The target was a DUF1292 domain-containing protein from a Halanaerobiaceae bacterium, possibly a single domain of a longer chain. The site considered here spanned several strands, a helical stretch and nearby loops, mixing hydrophobic side chains with many acidic ones.

Target sequence: MANEGTFWIDEEEGLLIIRDMDGVEDQFVIEDELFIDDNRYLILIPEESIDDAEAEAFVLKIINDQDEEVLTVIDDEEEFQMVKENYESLP

The starting binder, a nanobody of 120 residues: QVQLVESGGGLVQAGGSLRLSCAASGSSLPFDTMGWYRQAPGKQREVVATSSADGTTNYADSVKGRFTISRDNDKNTVDLQMNNLKPEDTADYYCRATLFKSPTTFIIYWGQGTQVTVSS

This is the structural model for those sequences.
Amino acid sequence: MANEGTFWIDEEEGLLIIRDMDGVEDQFVIEDELFIDDNRYLILIPEESIDDAEAEAFVLKIINDQDEEVLTVIDDEEEFQMVKENYESLP
Amino acid sequence: QVQLVESGGGLVQAGGSLRLSCAASGSSLPFDTMGWYRQAPGKQREVVATSSADGTTNYADSVKGRFTISRDNDKNTVDLQMNNLKPEDTADYYCRATLFKSPTTFIIYWGQGTQVTVSS
């Protein structure tokens, strides 16, 4: 019950929505999705920032935990750098 | 306050060349990746070329062999040499840069864009 929040993806709008335990929702544009070594990563930009000339991007990892998808942070600097470099390598 | 300032756009005949330049103002911080994106009327914004801080470059298939990205890390500038331009290269061209801030975040900067029109 006292989890850090819930999330879901609105595929039609390309949004990830996170709701905290106080019911406050934050919306993020899914800027990109990466699959690296069976791990799924999302590059997220707060919806309110998407048209700004400067926007902070967030990198989150989706893992499967007992048939449930769970959002988690990347706390390993090497993993974060790898994901960022993959995101910025084109095409 | 960081700002990216593009220059070099304009009207050019098909087969011609243009050089776009992008310079950071308001910061001397080295960026991780700098690049060029474009958006044609009625289309989604697409990547054109990128240059990583270590010198790695990447190009969209549609511009390979015609466009060359070059970067000066000391000046935080990135240029795009566009040769053999085609009408389908007509678009607003945007400079983009990224800056690593923490293990979980980085900042994306966009310029305001410069128009390139290629007439037949």
């Amino acid at each position: 019950m006292a989890n850090e929040g819930t999330f879901w993806i609105d595929e039609e709008e390309g949004l990830l929505i996170i709701r905290d335990m106080d019911g406050v929702e934050d919306q993020f544009v899914i800027e990109d999705e990466l699959f690296i070594d069976d791990n799924r990563y999302l590059i997220l930009i707060p919806e309110e920032s998407i048209d700004d000339a400067e926007a902070e991007a967030f990198v989150l990892k989706i893992i499967n935990d007992q048939d449930e998808e769970v959002l988690t942070v990347i706390d390993d600097e090497e993993e974060f750098q790898m994901v960022k470099e993959n995101y910025e390598s084109l095409p | 306050q960081v700002q990216l300032v593009e220059s070099g756009g304009g009207l050019v005949q098909a087969g011609g060349s243009l050089r776009l330049s992008c310079a950071a103002s308001g910061s001397s911080l080295p960026f991780d990746t700098m690049g060029w994106y474009r958006q044609a009327p009625g289309k989604q914004r697409e990547v054109v070329a990128t240059s990583s801080a270590d010198g790695t470059t990447n190009y969209a298939d549609s511009v390979k062999g015609r466009f060359t990205i070059s970067r000066d890390n000391d000046k935080n500038t990135v240029d795009l040499q566009m040769n053999n331009l085609k009408p389908e290269d007509t678009a607003d061209y945007y400079c983009r840069a990224t800056l690593f801030k923490s293990p979980t975040t980085f900042i994306i900067y966009w310029g305001q864009g410069t128009q390139v029109t290629v007439s037949s």

Nanobody residues are numbered sequentially, not by an antibody scheme. All structures were predicted, and every outcome reflects a computed score for the interface, with no experiment to confirm it. Each mutant was built on the current lead, the best design up to that point, and compared with it. The first lead was the starting nanobody, which could not be placed on the target with confidence.

## Mutant 1: positions 96, 98 and 108

Three replacements were made in CDR3, the binder's third complementarity-determining region: arginine 96 to glutamine, threonine 98 to serine and isoleucine 108 to phenylalanine. The mutant scored below the current lead and was dropped. Neither design had a reliable pose, so contacts could not explain the difference.

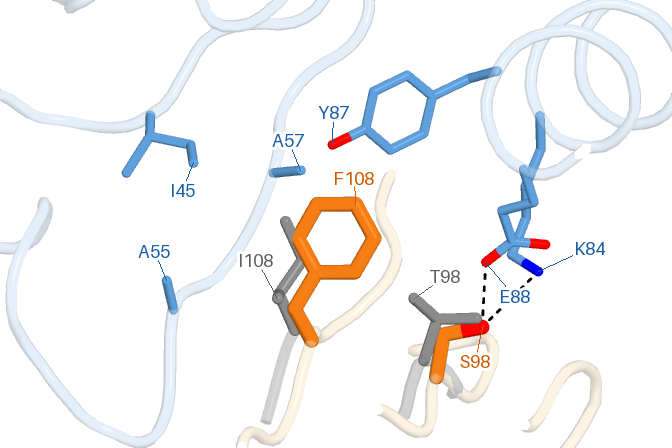
Isoleucine 108 to phenylalanine and threonine 98 to serine, with old side chains in gray, new ones in orange and target residues, including Ile45, Ala57 and Tyr87, in blue. These views use one predicted model apiece and draw its polar contacts as dashes; the description keeps to bonds found in a majority of the models.

## Mutant 2: positions 98, 106 and 107

Changing threonine 98 to asparagine, phenylalanine 106 to leucine and isoleucine 107 to proline gave a nanobody predicted to bind worse. Proline restricts a loop's backbone, but with the placement still uncertain, no single replacement could be blamed.

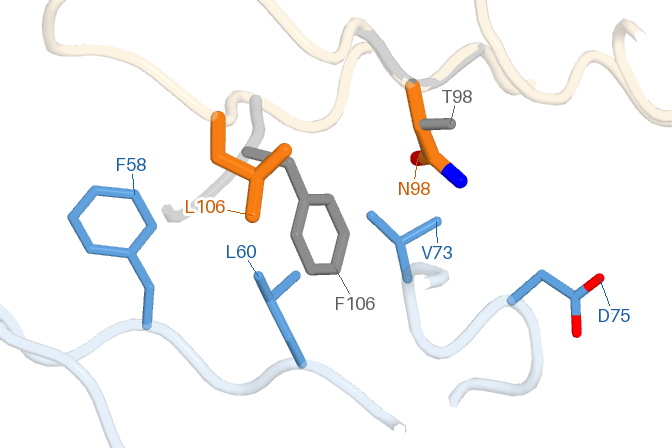
Phenylalanine 106 to leucine and threonine 98 to asparagine, with the old binder laid onto the new pose, and target Phe58, Leu60, Val73 and Asp75.

## Mutant 3: positions 59, 107 and 109

Tyrosine 59 to arginine in CDR2 accompanied isoleucine 107 to glutamine and tyrosine 109 to leucine in CDR3. The mutant scored about level with the current lead, which stayed. Despite the added positive charge, no definite arrangement on this acidic target emerged.

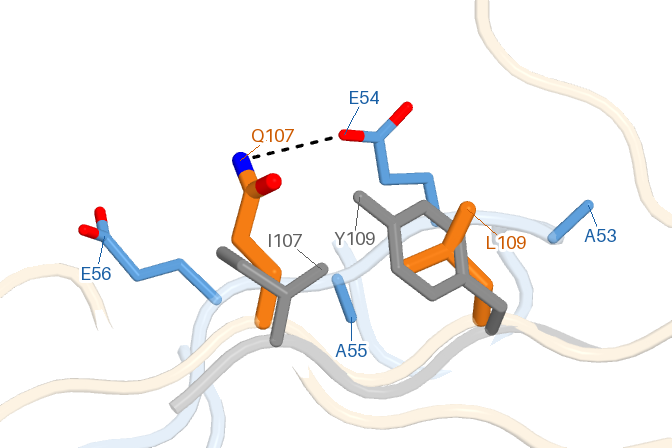
Isoleucine 107 to glutamine and tyrosine 109 to leucine, with target residues Ala53 through Glu56.

## Mutant 4: position 104

Threonine 104 to isoleucine left the prediction essentially unchanged and was not kept. Trading a hydroxyl for more hydrocarbon in CDR3 did not settle where the nanobody sat.

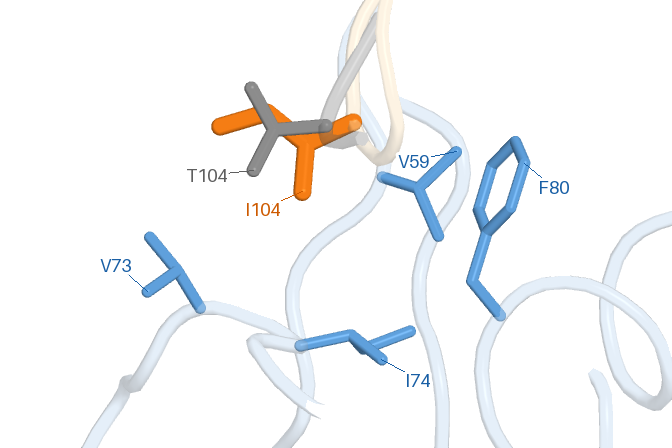
Threonine 104 to isoleucine, with target Val59, Val73, Ile74 and Phe80.

## Mutant 5: positions 96, 100 and 108

With arginine 96 to asparagine, phenylalanine 100 to tryptophan and isoleucine 108 to glutamine, the binder came out behind in the prediction. CDR3 had lost a charge, enlarged a ring and made a hydrophobic position polar all at once, and there was no trustworthy pose to help separate those effects.

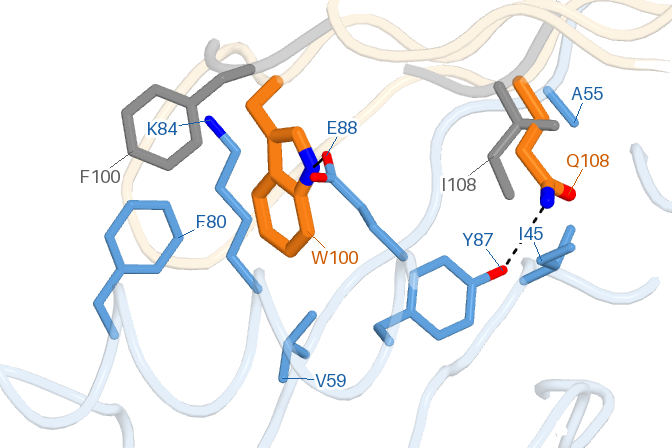
Isoleucine 108 to glutamine and phenylalanine 100 to tryptophan, with target residues including Ile45, Val59, Phe80 and Glu88.

## Mutant 6: position 109

Tyrosine 109 to phenylalanine, which removed a hydroxyl from CDR3, scored about the same as the current lead. The binding geometry remained unresolved, and tyrosine was retained.

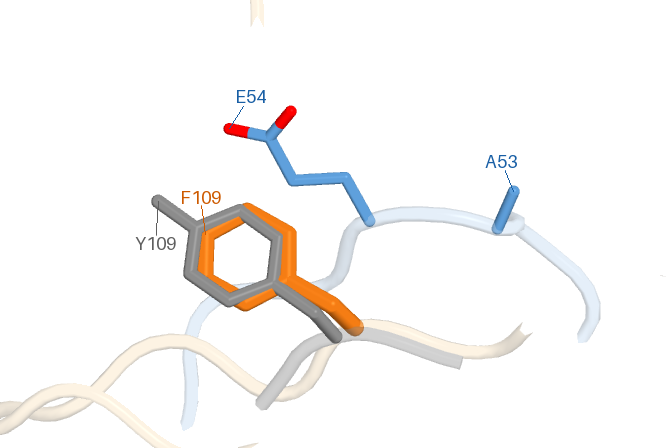
Tyrosine 109 to phenylalanine, with target Ala53 and Glu54.

## Mutant 7: positions 33, 98 and 106

Threonine 33 to tyrosine in CDR1 joined threonine 98 to histidine and phenylalanine 106 to lysine in CDR3. The combination was inferior by the score and was set aside. Its modelled complex was too uncertain to suggest why.

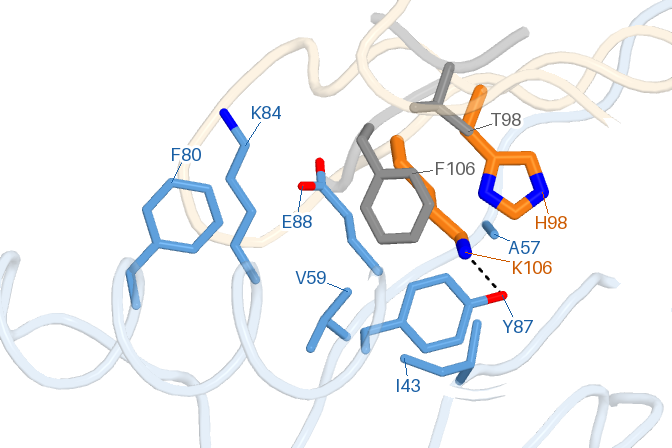
Phenylalanine 106 to lysine and threonine 98 to histidine, with target residues including Ile43, Val59, Tyr87 and Glu88.

## Mutant 8: position 32

The modelled interaction got weaker with aspartate 32 to tyrosine. A small acid in CDR1 had become a bulky aromatic, but neither could be assigned dependable contacts. The starting nanobody remained the current lead.

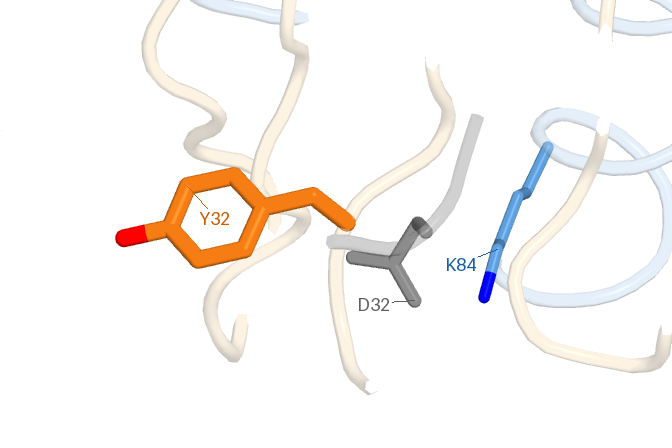
Aspartate 32 to tyrosine, with target Lys84.

## Mutant 9: position 100

Phenylalanine 100 to tryptophan, made alone in CDR3, was predicted to bind far better and became the current lead. The nanobody now adopted a well-defined pose. Its Trp100 lay against target Val59, Phe80, Lys84 and Glu88 and hydrogen-bonded to that glutamate.

Tryptophan offers a broader ring than phenylalanine and an NH donor, which probably suited a hydrophobic patch with an acid at its edge. The same replacement had appeared in mutant 5, where the changes at binder positions 96 and 108 evidently masked its benefit. A losing combination can contain a useful replacement.

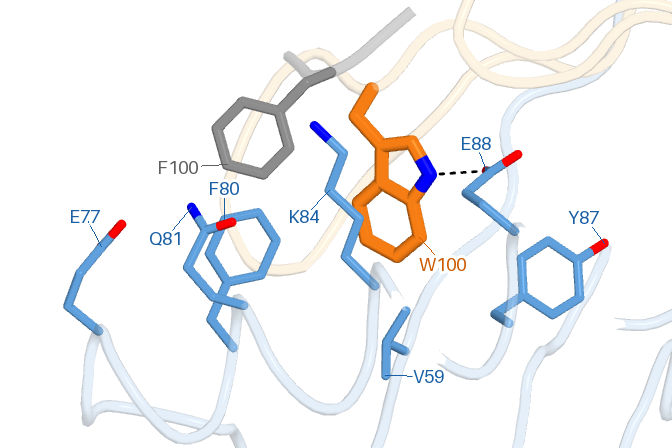
Phenylalanine 100 to tryptophan, with target residues including Val59, Phe80, Lys84 and Glu88.

## Mutant 10: positions 103, 106 and 108

Proline 103 to alanine, phenylalanine 106 to tyrosine and isoleucine 108 to serine together scored far below the current lead, and the pose became uncertain again.

In the lead's CDR3, Pro103 had touched target Phe80, Phe106 had nestled among target Ile43, Ala57, Val59 and Tyr87, and Ile108 had covered target Ile45 and Ala57. The backbones of binder residues 106 and 108 had also hydrogen-bonded to target Ala57 and Ala55, respectively, as paired strands do. Smaller or more polar side chains may have undermined this arrangement, though their individual shares were unknown.

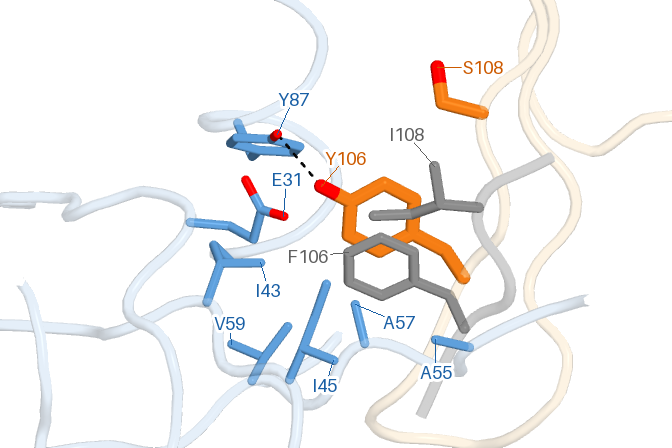
Phenylalanine 106 to tyrosine and isoleucine 108 to serine, with target residues including Ile43, Ile45, Ala57 and Tyr87.

## Mutant 11: positions 33, 50 and 106

This mutant combined threonine 33 to leucine, threonine 50 to isoleucine and phenylalanine 106 to tyrosine, one in each CDR. It came out far behind in the prediction.

Binder Leu33 rested on target Tyr87 and Glu88, giving up threonine's hydrogen bonds to the latter, while binder position 50 only grazed target Leu90 either way. The new Tyr106 kept phenylalanine's contacts and added a hydrogen bond to target Tyr87. However, binder Arg96 lost its own bond to that tyrosine, and target Glu88 lost its bond to binder Thr98 and its packing with Trp100. The new hydrogen bond may have come at the expense of existing ones.

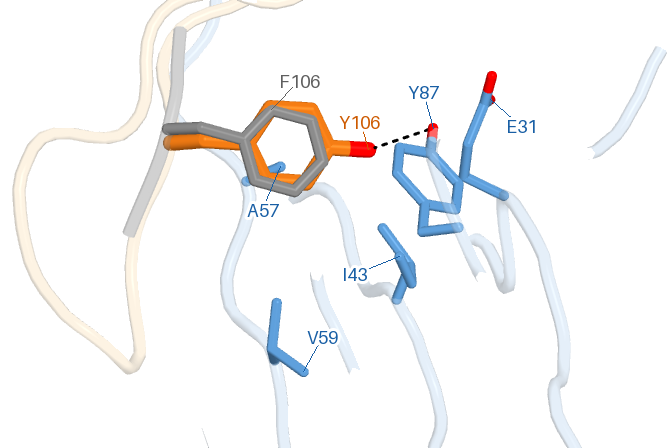
Phenylalanine 106 to tyrosine, with target Glu31, Ile43, Ala57, Val59 and Tyr87.

## Mutant 12: position 103

Proline 103 to phenylalanine in CDR3 scored above the current lead and was carried forward alongside Trp100. Where proline had reached only target Phe80, the ring also spread over target Ile74, Asp75, Asp76 and Glu77. Even acidic residues offer backbone and methylene surface to an aromatic ring. That wider coverage apparently outweighed the loss of a hydrogen bond from binder Thr33 to the backbone of target Glu88.

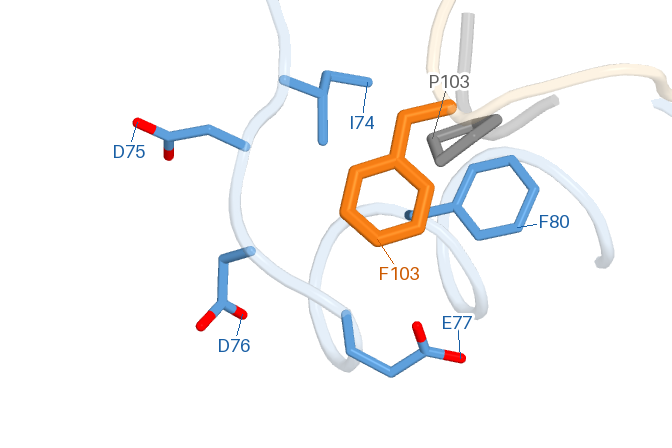
Proline 103 to phenylalanine, with target Ile74, Asp75, Asp76, Glu77 and Phe80.

## Mutant 13: positions 32, 52 and 59

Aspartate 32 to tyrosine in CDR1 came with serine 52 to tyrosine and tyrosine 59 to leucine in CDR2. The modelled interaction got much weaker, so the current lead stood.

Binder Asp32 had formed a salt bridge with target Lys84, whereas Tyr32 found no lasting partner. Binder Tyr52 gained packing and a backbone hydrogen bond at target Glu88, which serine had only brushed, and position 59 made no stable contact in either form. Binder Thr33 gained packing on that glutamate as Trp100 lost it, and Asn58 lost its hydrogen bond to the backbone of target Ser89. The broken salt bridge was one plausible cause among several.

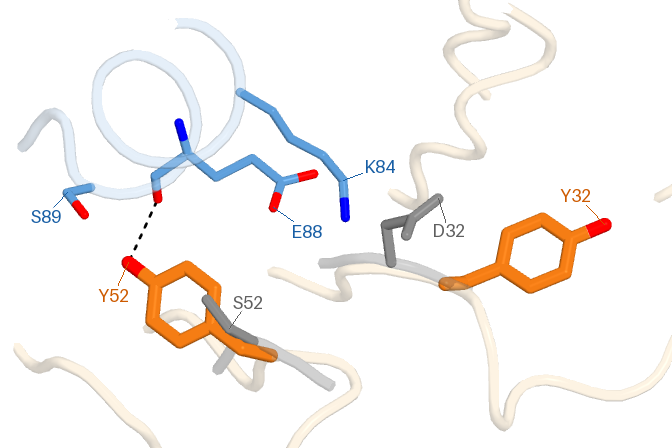
Serine 52 to tyrosine and aspartate 32 to tyrosine, with target Lys84, Glu88 and Ser89.

## Mutant 14: position 32

On its own, aspartate 32 to leucine was inferior by the score and was rejected. Leucine branches like aspartate but has no charge, and it did not stay in contact with target Lys84. The shifts at binder Thr33, Asn58 and Trp100 seen in mutant 13 recurred, and binder Arg96 lost its salt bridge to target Glu31. This isolated replacement suggested that the charge pair at CDR1 also helped hold the wider interface in place.

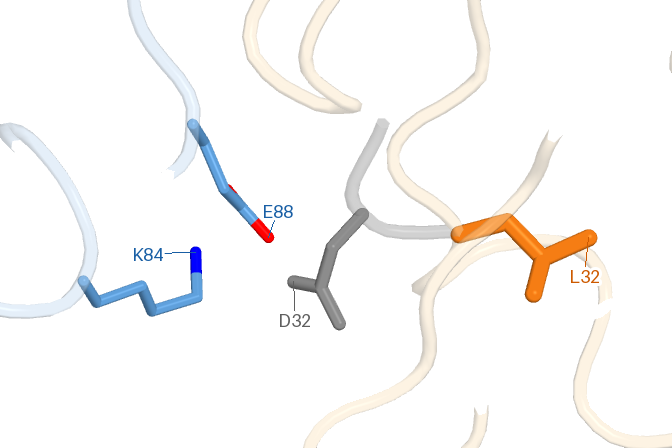
Aspartate 32 to leucine, with target Lys84 and Glu88.

## Mutant 15: positions 33, 102 and 105

Threonine 33 to leucine in CDR1 was combined with serine 102 to asparagine and threonine 105 to serine in CDR3. The mutant came out ahead in the prediction, and all three replacements entered the current lead.

Binder Thr105 had simply leaned on target Glu56, whereas serine also hydrogen-bonded to it and reached target Phe58. Binder Lys101 gained a salt bridge to the same glutamate, while position 102 still only skimmed target Phe80. At target Glu88, binder Leu33 exchanged a hydrogen bond for packing, Thr98 lost its hydrogen bond and Trp100 lost its packing.

Closer engagement of target Glu56 may have outweighed those losses, but no replacement was isolated. Binder Leu33 had also been part of mutant 11, so its own value remained unclear.

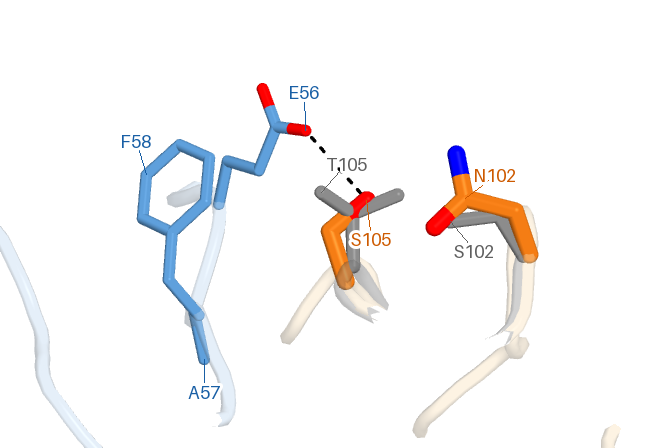
Threonine 105 to serine and serine 102 to asparagine, with target Glu56, Ala57 and Phe58.

## Mutant 16: position 96

With arginine 96 to serine in CDR3, the nanobody was predicted to bind worse, and arginine was kept. Its long, positive side chain had made a salt bridge with target Glu31 and a hydrogen bond with target Tyr87. Short, neutral serine held neither. Binder Ile108 also lost its packing against target Ile45 and Ala57, suggesting that the arginine helped seat the rest of the loop.

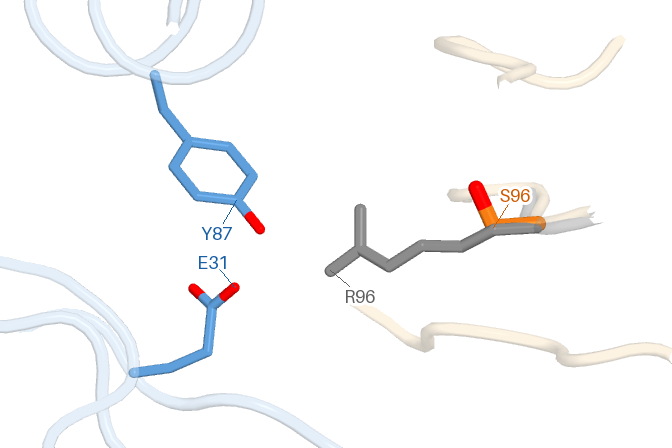
Arginine 96 to serine, with target Glu31 and Tyr87.

## Mutant 17: position 109

Tyrosine 109 to phenylalanine, tried again in this new background, scored on a par with the current lead and was not adopted. Either ring rested against target Glu54, so the hydroxyl at this CDR3 position seemed to contribute little.

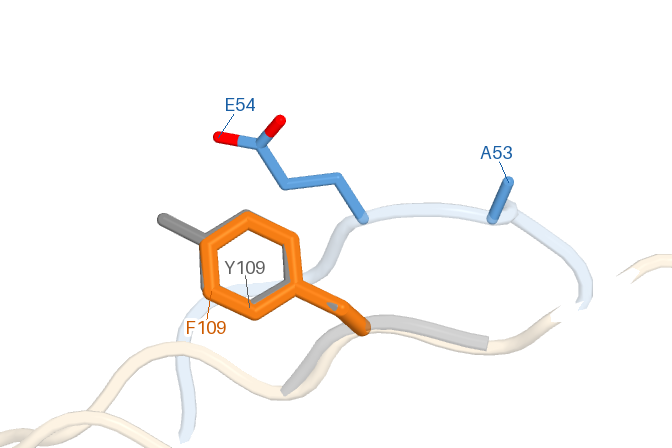
Tyrosine 109 to phenylalanine, shown with target Ala53 and Glu54.

## Mutant 18: position 100

Tryptophan 100 to leucine scored far below the current lead. Leucine still touched target Phe80 and Lys84, but it no longer reached target Val59 and had no side-chain donor for Glu88. Binder Arg96 also lost its salt bridge to target Glu31, and Phe103 its contact with target Asp76, although Lys101 gained packing on target Glu56. Since phenylalanine had also fared far worse than tryptophan here, hydrophobicity alone appeared insufficient. Ring size, the NH donor or both probably mattered.

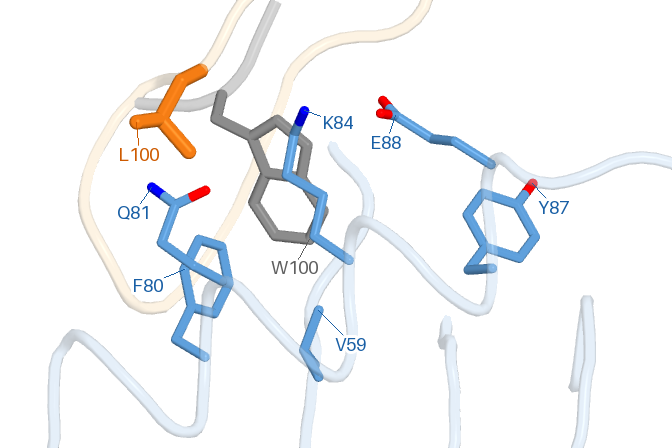
Tryptophan 100 to leucine, with target residues including Val59, Phe80, Lys84 and Glu88.

## Mutant 19: positions 32, 103 and 106

Aspartate 32 to asparagine, phenylalanine 103 to serine and phenylalanine 106 to valine together weakened the modelled interaction, and none was kept.

Binder Asn32 lost the salt bridge and made only glancing contact with target Lys84 and Glu88, though it removed a negative charge from beside that glutamate. Binder Ser103 hydrogen-bonded to the backbone of target Ile74 but packed only against Phe80. Binder Val106 kept its backbone bond and packing with target Ala57 while losing target Ile43, Val59 and Tyr87. Elsewhere, binder Trp100 gained contact with target Tyr87, and Ser105 lost it with target Phe58. The missing charge pair and rings could each have contributed.

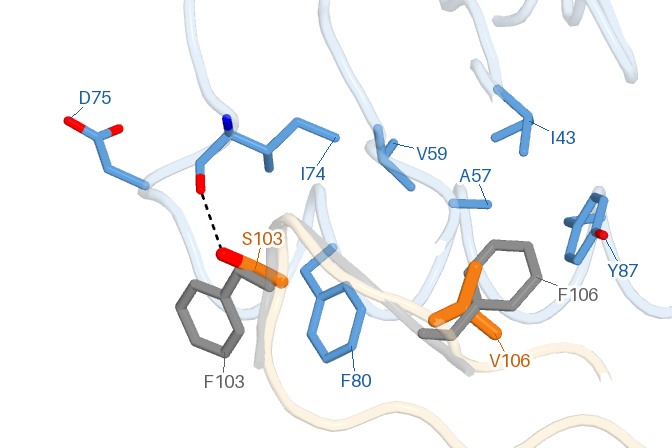
Phenylalanine 106 to valine and phenylalanine 103 to serine, with target residues including Ile43, Ala57, Ile74 and Phe80.

## The resulting design and the target's preferences

The best design overall was mutant 15, predicted to bind far better than the start and modelled with a confident interface. It carried threonine 33 to leucine, phenylalanine 100 to tryptophan, serine 102 to asparagine, proline 103 to phenylalanine and threonine 105 to serine.

Final sequence: QVQLVESGGGLVQAGGSLRLSCAASGSSLPFDLMGWYRQAPGKQREVVATSSADGTTNYADSVKGRFTISRDNDKNTVDLQMNNLKPEDTADYYCRATLWKNFTSFIIYWGQGTQVTVSS

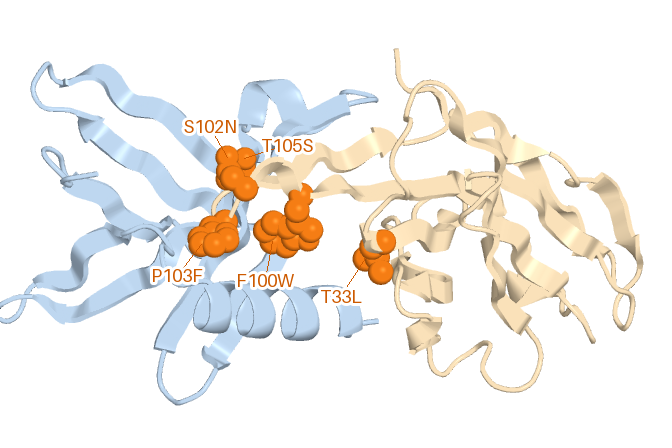
The whole final complex, with the target in pale blue, the binder in pale orange and side chains that differ from the start as orange spheres.

The predictions favored an interface carried mainly by CDR3, with large aromatic side chains around target Phe80. The clearest preferences were tryptophan at binder position 100, reaching from target Val59 to Glu88, and phenylalanine at 103, covering the target from Ile74 to Glu77. Binder residues 104, 106, 108 and 110 paired through their backbones with target Val59, Ala57, Ala55 and Ala53. Along this stretch, the binder's hydrophobic Phe106 and Ile108 and small, polar Ser105 appeared suitable, though these positions were only varied in combinations. Position 109 accepted tyrosine or phenylalanine.

Charge was favored where it met a specific partner: binder Arg96 with target Glu31 and, despite the target's overall acidity, binder Asp32 with target Lys84. The predictions argued against removing those charges, shrinking the aromatic anchors or making the hydrophobic side chains of the paired strand polar, even when a replacement offered a new hydrogen bond.